Designing a small binder for a bacterial DNA resolvase

A phenylalanine stands out from one helix of the target, a bacterial DNA resolvase, its ring lying between a stretch of greasy side chains and a cluster of charged ones. What should a binder set against such a surface?

Target sequence: MRNAMKIGYARVSTVDQDAGLEAQIRDLKAAGCEKIFSEKISGTDSQRPELQEALAYIRSGDVLVVTKPDRLARSTADLLSYVQTLQSTKCGLIVLSMNGTTLDTTSPTSKLMLTMLAAVAEFERDLMLERQREGIAKAKAEGRPMGRPRTVLSKTETIRKLRQKGLSAADIARKLGIARSGVYRALETVKA

Starting binder: SEEEERNERDGERIFERLEKEREKWKKEYGEEGAEEIFRFMLKLVLQFLFPKGNKLFYNYLNQ

Computed backbone of the complex, before any changes:
């Protein structure tokens, strides 16, 4: 059985400079990480092969270390999910800097840390749901059809461009999700 | 702007909820402990919910 290890994970986006990755690796080494996984991928990439390698490498008693929360998670709920997964295998998480404060789930107050993360995740969910409801209500108040396509007349420029590219009226109607008769009518009224 | 006003309004709502939780924490962690937890929670919320910032949160944290 090997001794418990600090396992580092570093990430920069594909548009960041390599110097950012080296700075993270330096900070992770200074924090005592014995093994560091690193990658250069965009924040929207759903696949994180080096993070998956780090999670496959970690064993009971180990601690995953990242320099900032957004190196690992995109939301509080996402961060909480990683903490819960790590705790299910008796592993910890350290986030070295969160606006000047360290998050450390291995501390004696780990139950409080989970409670705090859960409370913020709940607030986060409430706000997302409220913003969704407000967006729907605003669309209804402005008279925009929910999920309905625009009328053929409002798409006349698009229809003309597709016709110039050689698409038939039937193809244009199918592509835009409108009646073929509407396509013919739009093409007839272009001169006005 | 309308987005800035929404952001500030959302921040006020969360701040008030956290103040209510802080009062609960005082019983278990004392006033200084509850304040440390409160400031930690504000920093967590800033990181994920207000990446462009929030005036109320920054003003409180910079005291």

The structures here are modelled, and every verdict on binding reflects a computer's assessment of the interface, with nothing measured.

That ring is the target's Phe123. The binder has 63 residues and meets the site with two helices; every residue mentioned with a higher number belongs to the target. Each trial changes the baseline, meaning the best design so far, and is judged against it.

Trial 1. What happens with leucine in place of both Ile14, on the binder's first helix, and Gln47, on its second? Prediction: the design ranks higher and becomes the baseline. Leu14 stays against the target's Phe123 but gives up Leu127. Leu47 keeps the glutamine's contact with Pro69 and also reaches Asp70. A nonpolar side chain plausibly suits the proline ring better than an amide does, though either change could supply the gain.

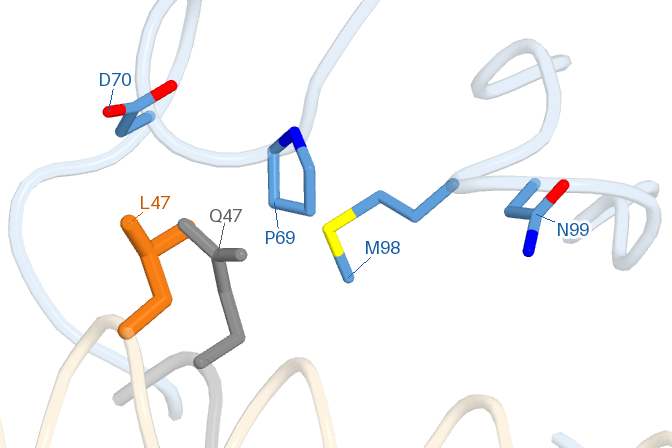
Leucine in place of Gln47 near Pro69 and Asp70, with the old side chain gray, the new one orange and target residues blue, as in all the close-ups. These views use one predicted model apiece and draw its polar contacts as dashes; some don't hold up in repeat predictions, and the text doesn't count them.

Trial 2. What about glutamate in place of Leu14, with valine in place of Met41 on the second helix? Prediction: the pair is very damaging, and the baseline stands. Glu14 still touches the target's Phe123, but now sets a charge against an aromatic ring. Val41 keeps Met116 and picks up Val120 while losing Met113 and Leu117. Both the misplaced charge and the shorter reach may cost something.

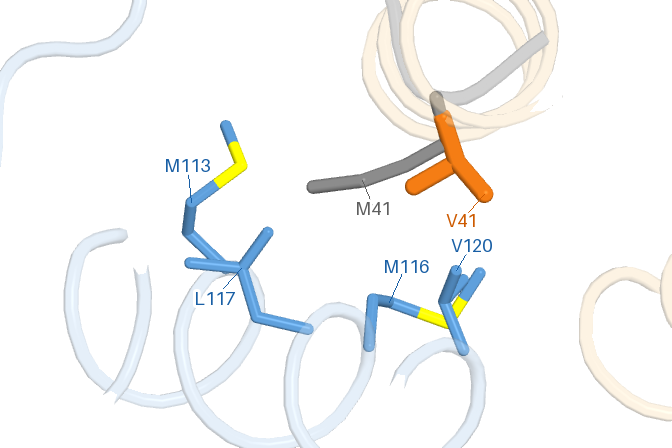
Valine in place of Met41, with the target's Met113, Met116, Leu117 and Val120.

Trial 3. How does the first helix take lysine in place of Glu16 and histidine in place of Trp25? Prediction: together they are advantageous, and both carry forward. Neither residue at position 16 keeps a lasting hold on the target, and His25 rests against the target's Leu112 just as tryptophan does. The contacts do not explain the gain.

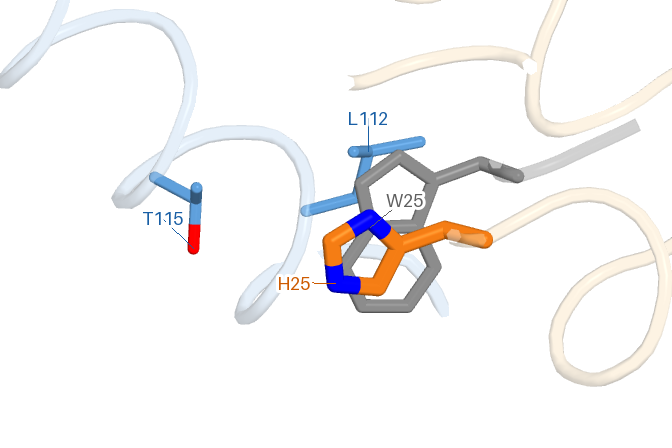
Histidine in place of Trp25, with the target's Leu112 and Thr115.

Trial 4. Suppose the same helix has leucine in place of Arg17 and phenylalanine in place of His25? Prediction: the ranking hardly moves, so the baseline stays. Arg17 lies against the target's Phe123 and forms a salt bridge with Asp126; leucine trades both for Ala119. Phe25 adds Pro108 to Leu112, while the binder's Tyr29 loses Thr109 and Leu112. Gains and losses may simply cancel.

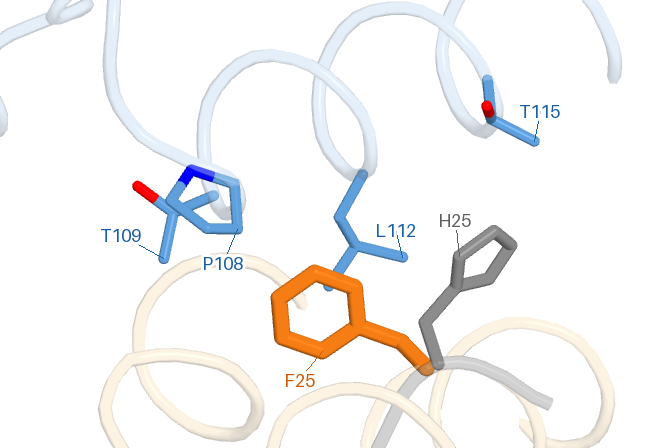
Phenylalanine in place of His25, with the target's Pro108, Thr109, Leu112 and Thr115.

Trial 5. On the second helix, what follows from leucine in place of Ile37 and arginine in place of Leu47? Prediction: this version ranks lower and is dropped. Leu37 holds the target's Leu112 and Met113 but loses Thr109. Arg47 leaves Pro69 and forms a salt bridge with Asp70, which also puts it near the positive Lys68 and Arg71. Repulsion from those neighbours may outweigh the new pairing.

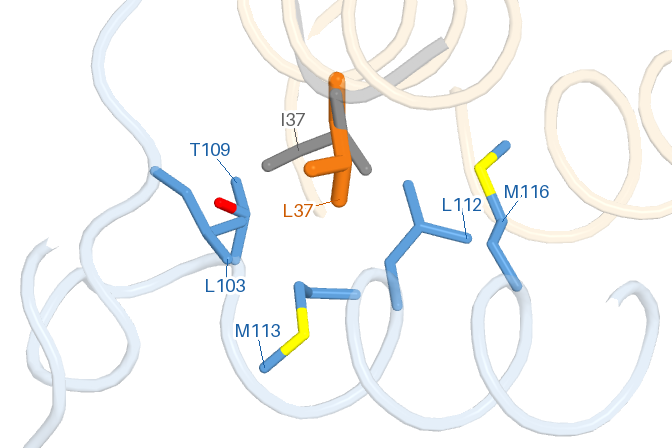
Leucine in place of Ile37, with the target's Thr109, Leu112 and Met113.

Trial 6. What if lysine stands in place of Arg13 and histidine in place of Arg17, both on the first helix? Prediction: the combination is harmful, leaving the baseline as it is. Lys13 keeps the target's Phe123 but loses the salt bridge to Glu130. His17 gives up Phe123 and Asp126 and only grazes Ala119. Trial 4 loses the Asp126 bridge at no net cost, so the missing Glu130 bridge or histidine's poor packing seems a likelier cause.

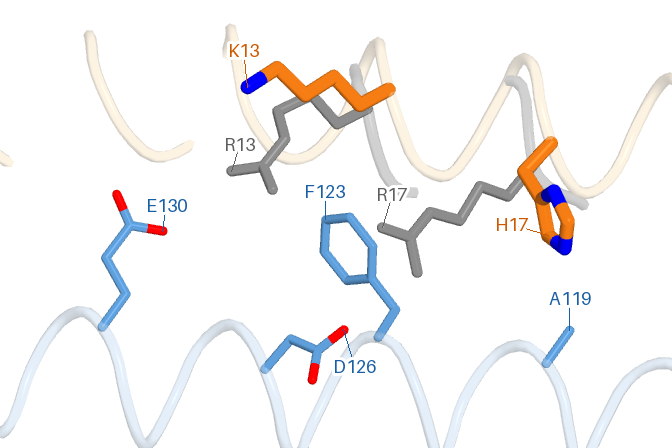
Lysine in place of Arg13 and histidine in place of Arg17, with the target's Ala119, Phe123, Asp126 and Glu130.

Trial 7. How does the first helix fare with glutamate in place of Asp10 and arginine in place of Glu21? Prediction: it ranks far lower, and neither change is kept. Glu10 adds the target's Phe123 to Leu127, but loses the salt bridge to Arg131 and remains near the like-charged Glu130. Arg21 keeps Met116 and adds Thr115. The lost bridge or the reversed charge at position 21 could be responsible, but the contacts say little about why the fall is so steep.

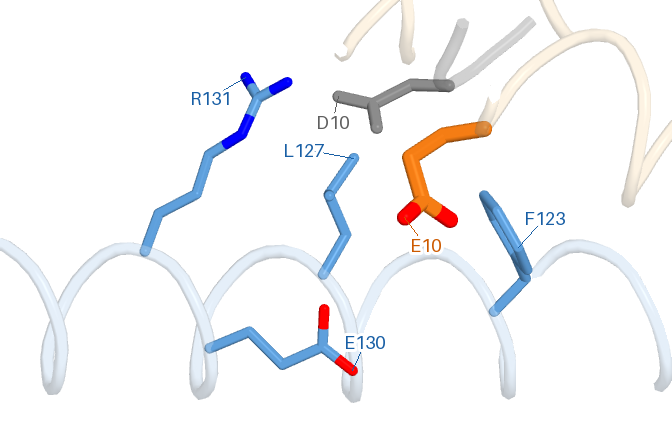
Glutamate in place of Asp10, with the target's Phe123, Leu127, Glu130 and Arg131.

Trial 8. And tyrosine in place of Glu21, with arginine in place of Leu49 at the end of the second helix? Prediction: these are strongly damaging and go no further. Tyr21 moves from the target's Met116 to Thr115 and Ala119. Arg49 leaves Phe123 and Glu124 for Leu127, ending up near the positive Arg131, to which the binder's Asn7 loses its hydrogen bond. Trading nonpolar packing for charge repulsion is a plausible cost, though tyrosine may share the blame.

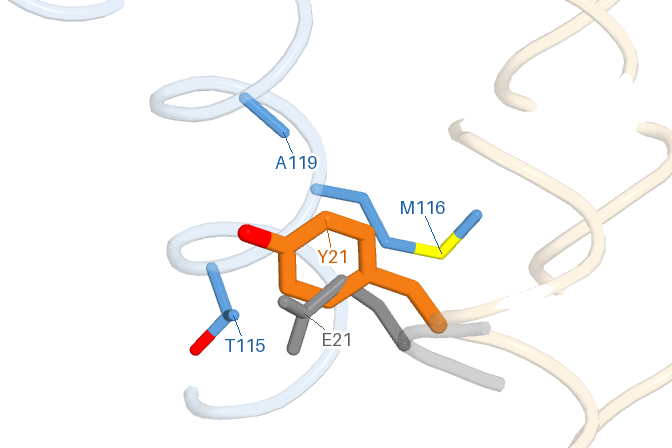
Tyrosine in place of Glu21, with the target's Thr115, Met116 and Ala119.

Trial 9. What comes of arginine in place of Asp10 and isoleucine in place of Leu14? Prediction: the pair is helpful and gives a new baseline. Asp10 bridges to the target's Arg131 while sitting near Glu130. Arg10 reverses this, forming salt bridges with Glu130 and Glu134 while sitting near Arg131, and it still touches Leu127. Ile14, the starting residue, covers Val120 and Phe123 as leucine does. Better charge matching may contribute, but the two changes are not separated.

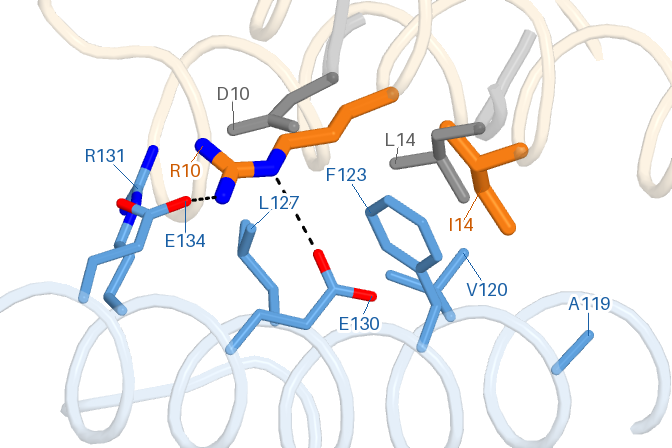
Arginine in place of Asp10 and isoleucine in place of Leu14, with the target's Val120, Phe123, Leu127, Glu130, Arg131 and Glu134.

Trial 10. What is the effect of arginine in place of Glu21 and isoleucine in place of Phe48, on the second helix? Prediction: the design ranks far lower and is discarded. No reliable binding arrangement emerges, so new contacts cannot be read. In the baseline, Glu21 meets the target's Thr115 and Met116, and Phe48 nestles among Pro69, Asp70, Ala73, Arg74, Ser75 and Thr76. Isoleucine may be too small for that space, but Arg21 also features in the steep fall of trial 7.

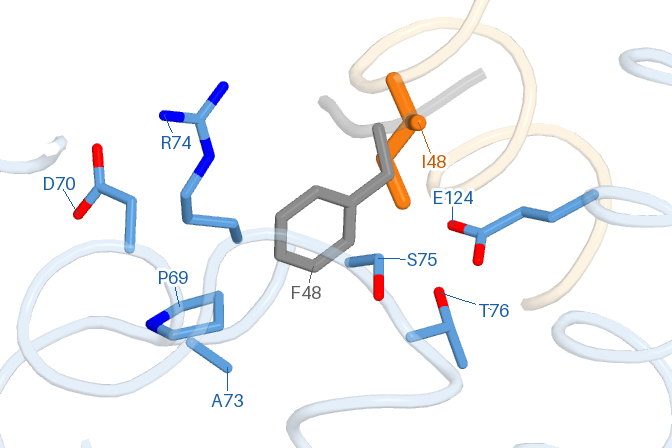
Isoleucine in place of Phe48, with the target's Pro69, Asp70 and Ala73 through Thr76.

Trial 11. Consider glutamate in place of Arg10 and alanine in place of Val45, on the second helix: what results? Prediction: both are tolerated, with no clear gain, so the baseline holds. Glu10 keeps the target's Leu127 and bridges to Arg131 instead of Glu130 and Glu134. Ala45 loses Val120. This mixed patch apparently offers a partner to either charge, which turns suspicion in trial 7 toward Arg21, although the baseline there differs.

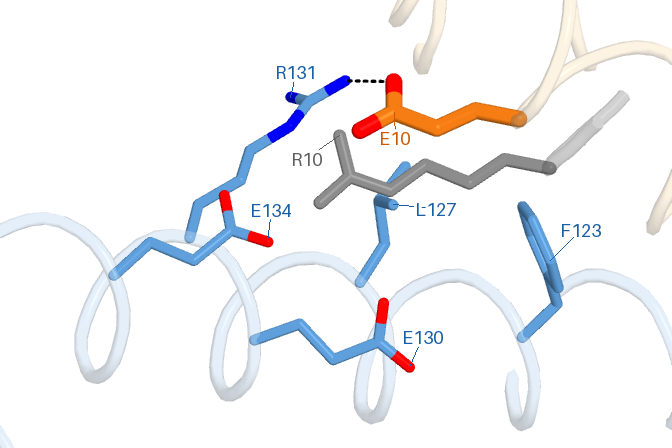
Glutamate in place of Arg10, with the target's Leu127, Glu130, Arg131 and Glu134.

Trial 12. What of glycine in place of Ile14 and aspartate in place of Leu44, on the second helix? Prediction: they are severely harmful and are left behind. The binder cannot be placed on the target with any confidence. Glycine removes the side chain covering the target's Val120 and Phe123, and tends to loosen helices. Aspartate puts a charge where leucine meets the nonpolar Pro69, Leu79 and Met98. Either could be enough.

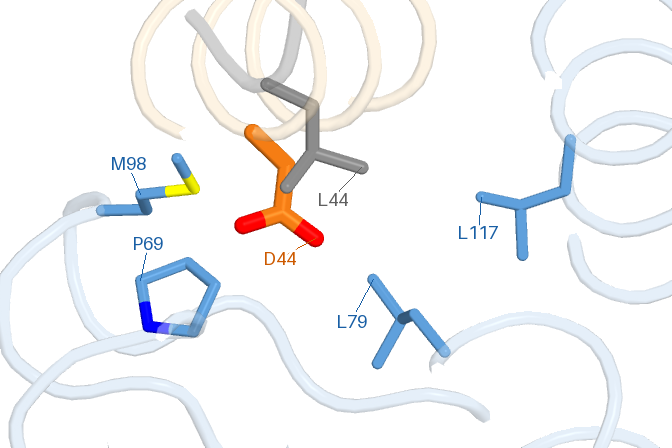
Aspartate in place of Leu44, laid onto the earlier design's pose, with the target's Pro69, Leu79, Met98 and Leu117.

Trial 13. Where do we land with glutamate in place of Arg22, on the first helix, and alanine in place of Glu32, in the binder's connecting loop? Prediction: the changes are harmless but bring no advantage, and the baseline remains. Before and after, position 22 merely brushes the target's Leu112 and Met116, and position 32 brushes Thr109. Such marginal positions probably have little say in the interface.

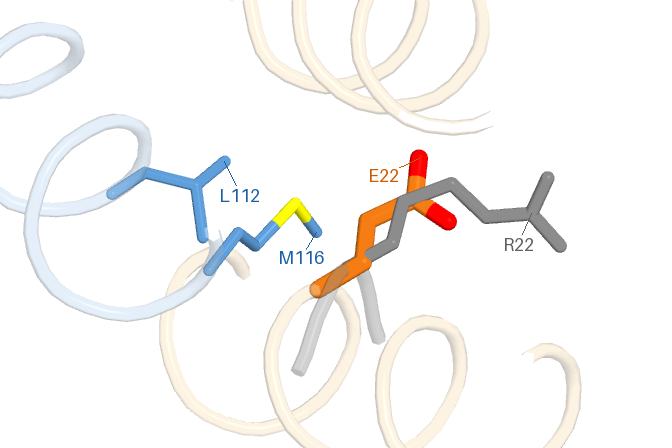
Glutamate in place of Arg22, with the target's Leu112 and Met116.

Trial 14. What happens with methionine in place of Glu21 and phenylalanine in place of His25? Prediction: the result ranks well below the baseline, which stays. Met21 exchanges the target's Thr115 and Met116 for Ala119, and Phe25 keeps Leu112 but loses Pro108. Along the same helix, Ile14 loses Val120, and Leu18 leaves Met116 and meets Phe123. Since Phe25 is tolerated alongside Leu17 in trial 4, methionine is the likelier culprit, without being isolated.

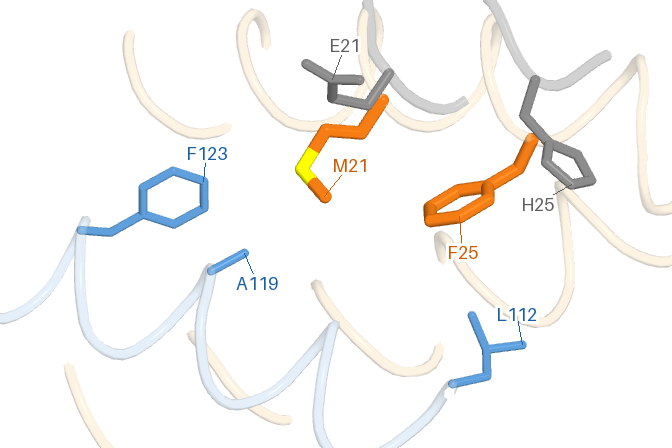
Methionine in place of Glu21 and phenylalanine in place of His25, with the old binder laid onto the new pose beside the target's Leu112, Ala119 and Phe123.

Trial 15. How about leucine in place of Arg6, early in the first helix, and arginine in place of Phe48? Prediction: this pair is highly damaging and is not adopted. Leu6 loses the salt bridge to the target's Glu134. Arg48 forms hydrogen bonds with Thr76 and the backbone of Arg74, plus a salt bridge with Glu124, but abandons Pro69, Asp70 and Ala73, and the binder shifts position. The new polar links may be a poor substitute for a well-fitted ring.

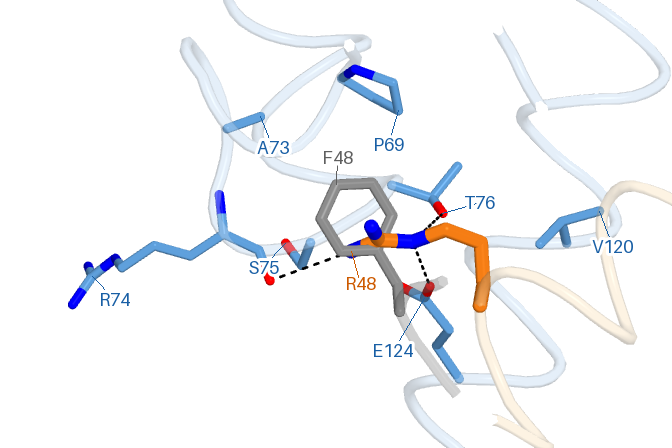
Arginine in place of Phe48, with the target's Pro69, Ala73, Arg74, Thr76 and Glu124.

Trial 16. What do aspartate in place of Arg10 and tryptophan in place of His25 do together? Prediction: the design falls far down the ranking, and the baseline is unchanged. Asp10 keeps the target's Leu127 and swaps the Glu130 and Glu134 bridges for one with Arg131. Trp25 slips away from Pro108 and Leu112 as the binder moves. Both are starting residues, so the result agrees with trials 3 and 9, without showing which matters more.

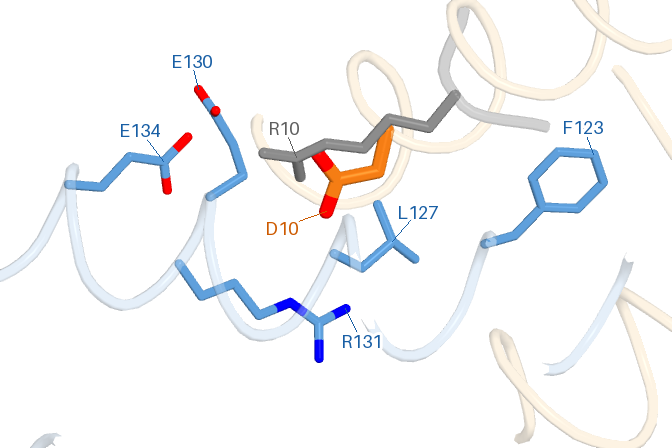
Aspartate in place of Arg10, with the target's Leu127, Glu130, Arg131 and Glu134.

Trial 17. What about glutamate in place of Arg10, with isoleucine in place of Tyr29 at the end of the first helix? Prediction: the design ranks about level, so the baseline is retained. Glu10 again touches the target's Leu127 and pairs with Arg131 instead of Glu130 and Glu134. Ile29 moves from Pro108 to Thr109 and Leu112, suggesting that this edge accepts more than one hydrophobic shape.

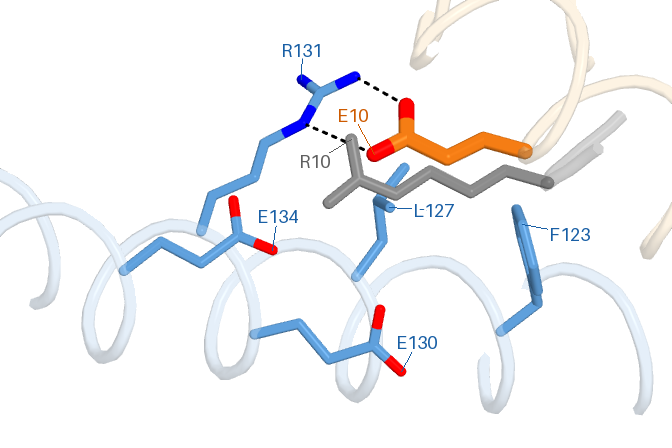
Glutamate in place of Arg10, with the target's Phe123, Leu127, Glu130, Arg131 and Glu134.

The best design overall comes from trial 9. It ranks far above the start and has a confidently predicted interface, with arginine in place of Asp10, lysine in place of Glu16, histidine in place of Trp25 and leucine in place of Gln47.

Final binder: SEEEERNERRGERIFKRLEKEREKHKKEYGEEGAEEIFRFMLKLVLLFLFPKGNKLFYNYLNQ

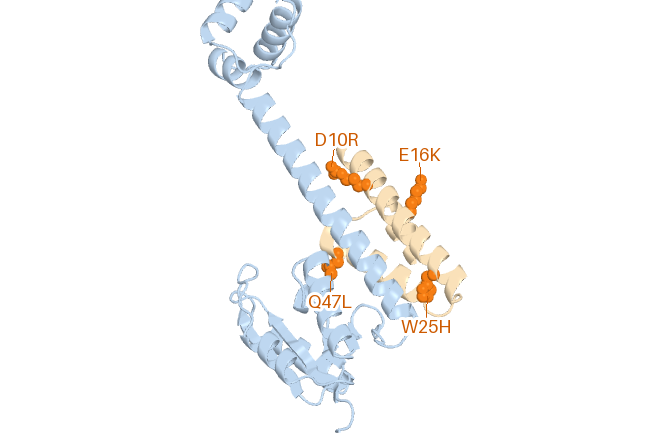
The whole final complex, with the target pale blue, the binder pale orange and the side chains that differ from the start as orange spheres.

So what does this target want? Because the changes come in pairs, any rule for a single position is an inference. The predictions favor a nonpolar core: isoleucine or leucine at binder position 14 against the target's Val120 and Phe123, Met41 reaching Met116 and Leu117, Leu44 against Leu79 and Met98, Leu47 beside Pro69, and Leu49 against Phe123. They also favor the ring of Phe48 in the space running from Pro69 to Thr76.

At the charged end, they favor long side chains that find a partner: the binder's Arg6 with Glu134, Arg13 with Glu130, and arginine at position 10, where glutamate can also serve by pairing with Arg131. Further along, they favor histidine over tryptophan at position 25, and keeping Glu21, since every design that replaces it ranks far lower, for reasons the contacts leave unclear. Binder positions 22, 29, 32 and 45 appear more forgiving.

What the predictions warn against is charge or lost bulk in the nonpolar core, giving up the ring at position 48, and counting a new salt bridge as a gain before seeing what packing it costs.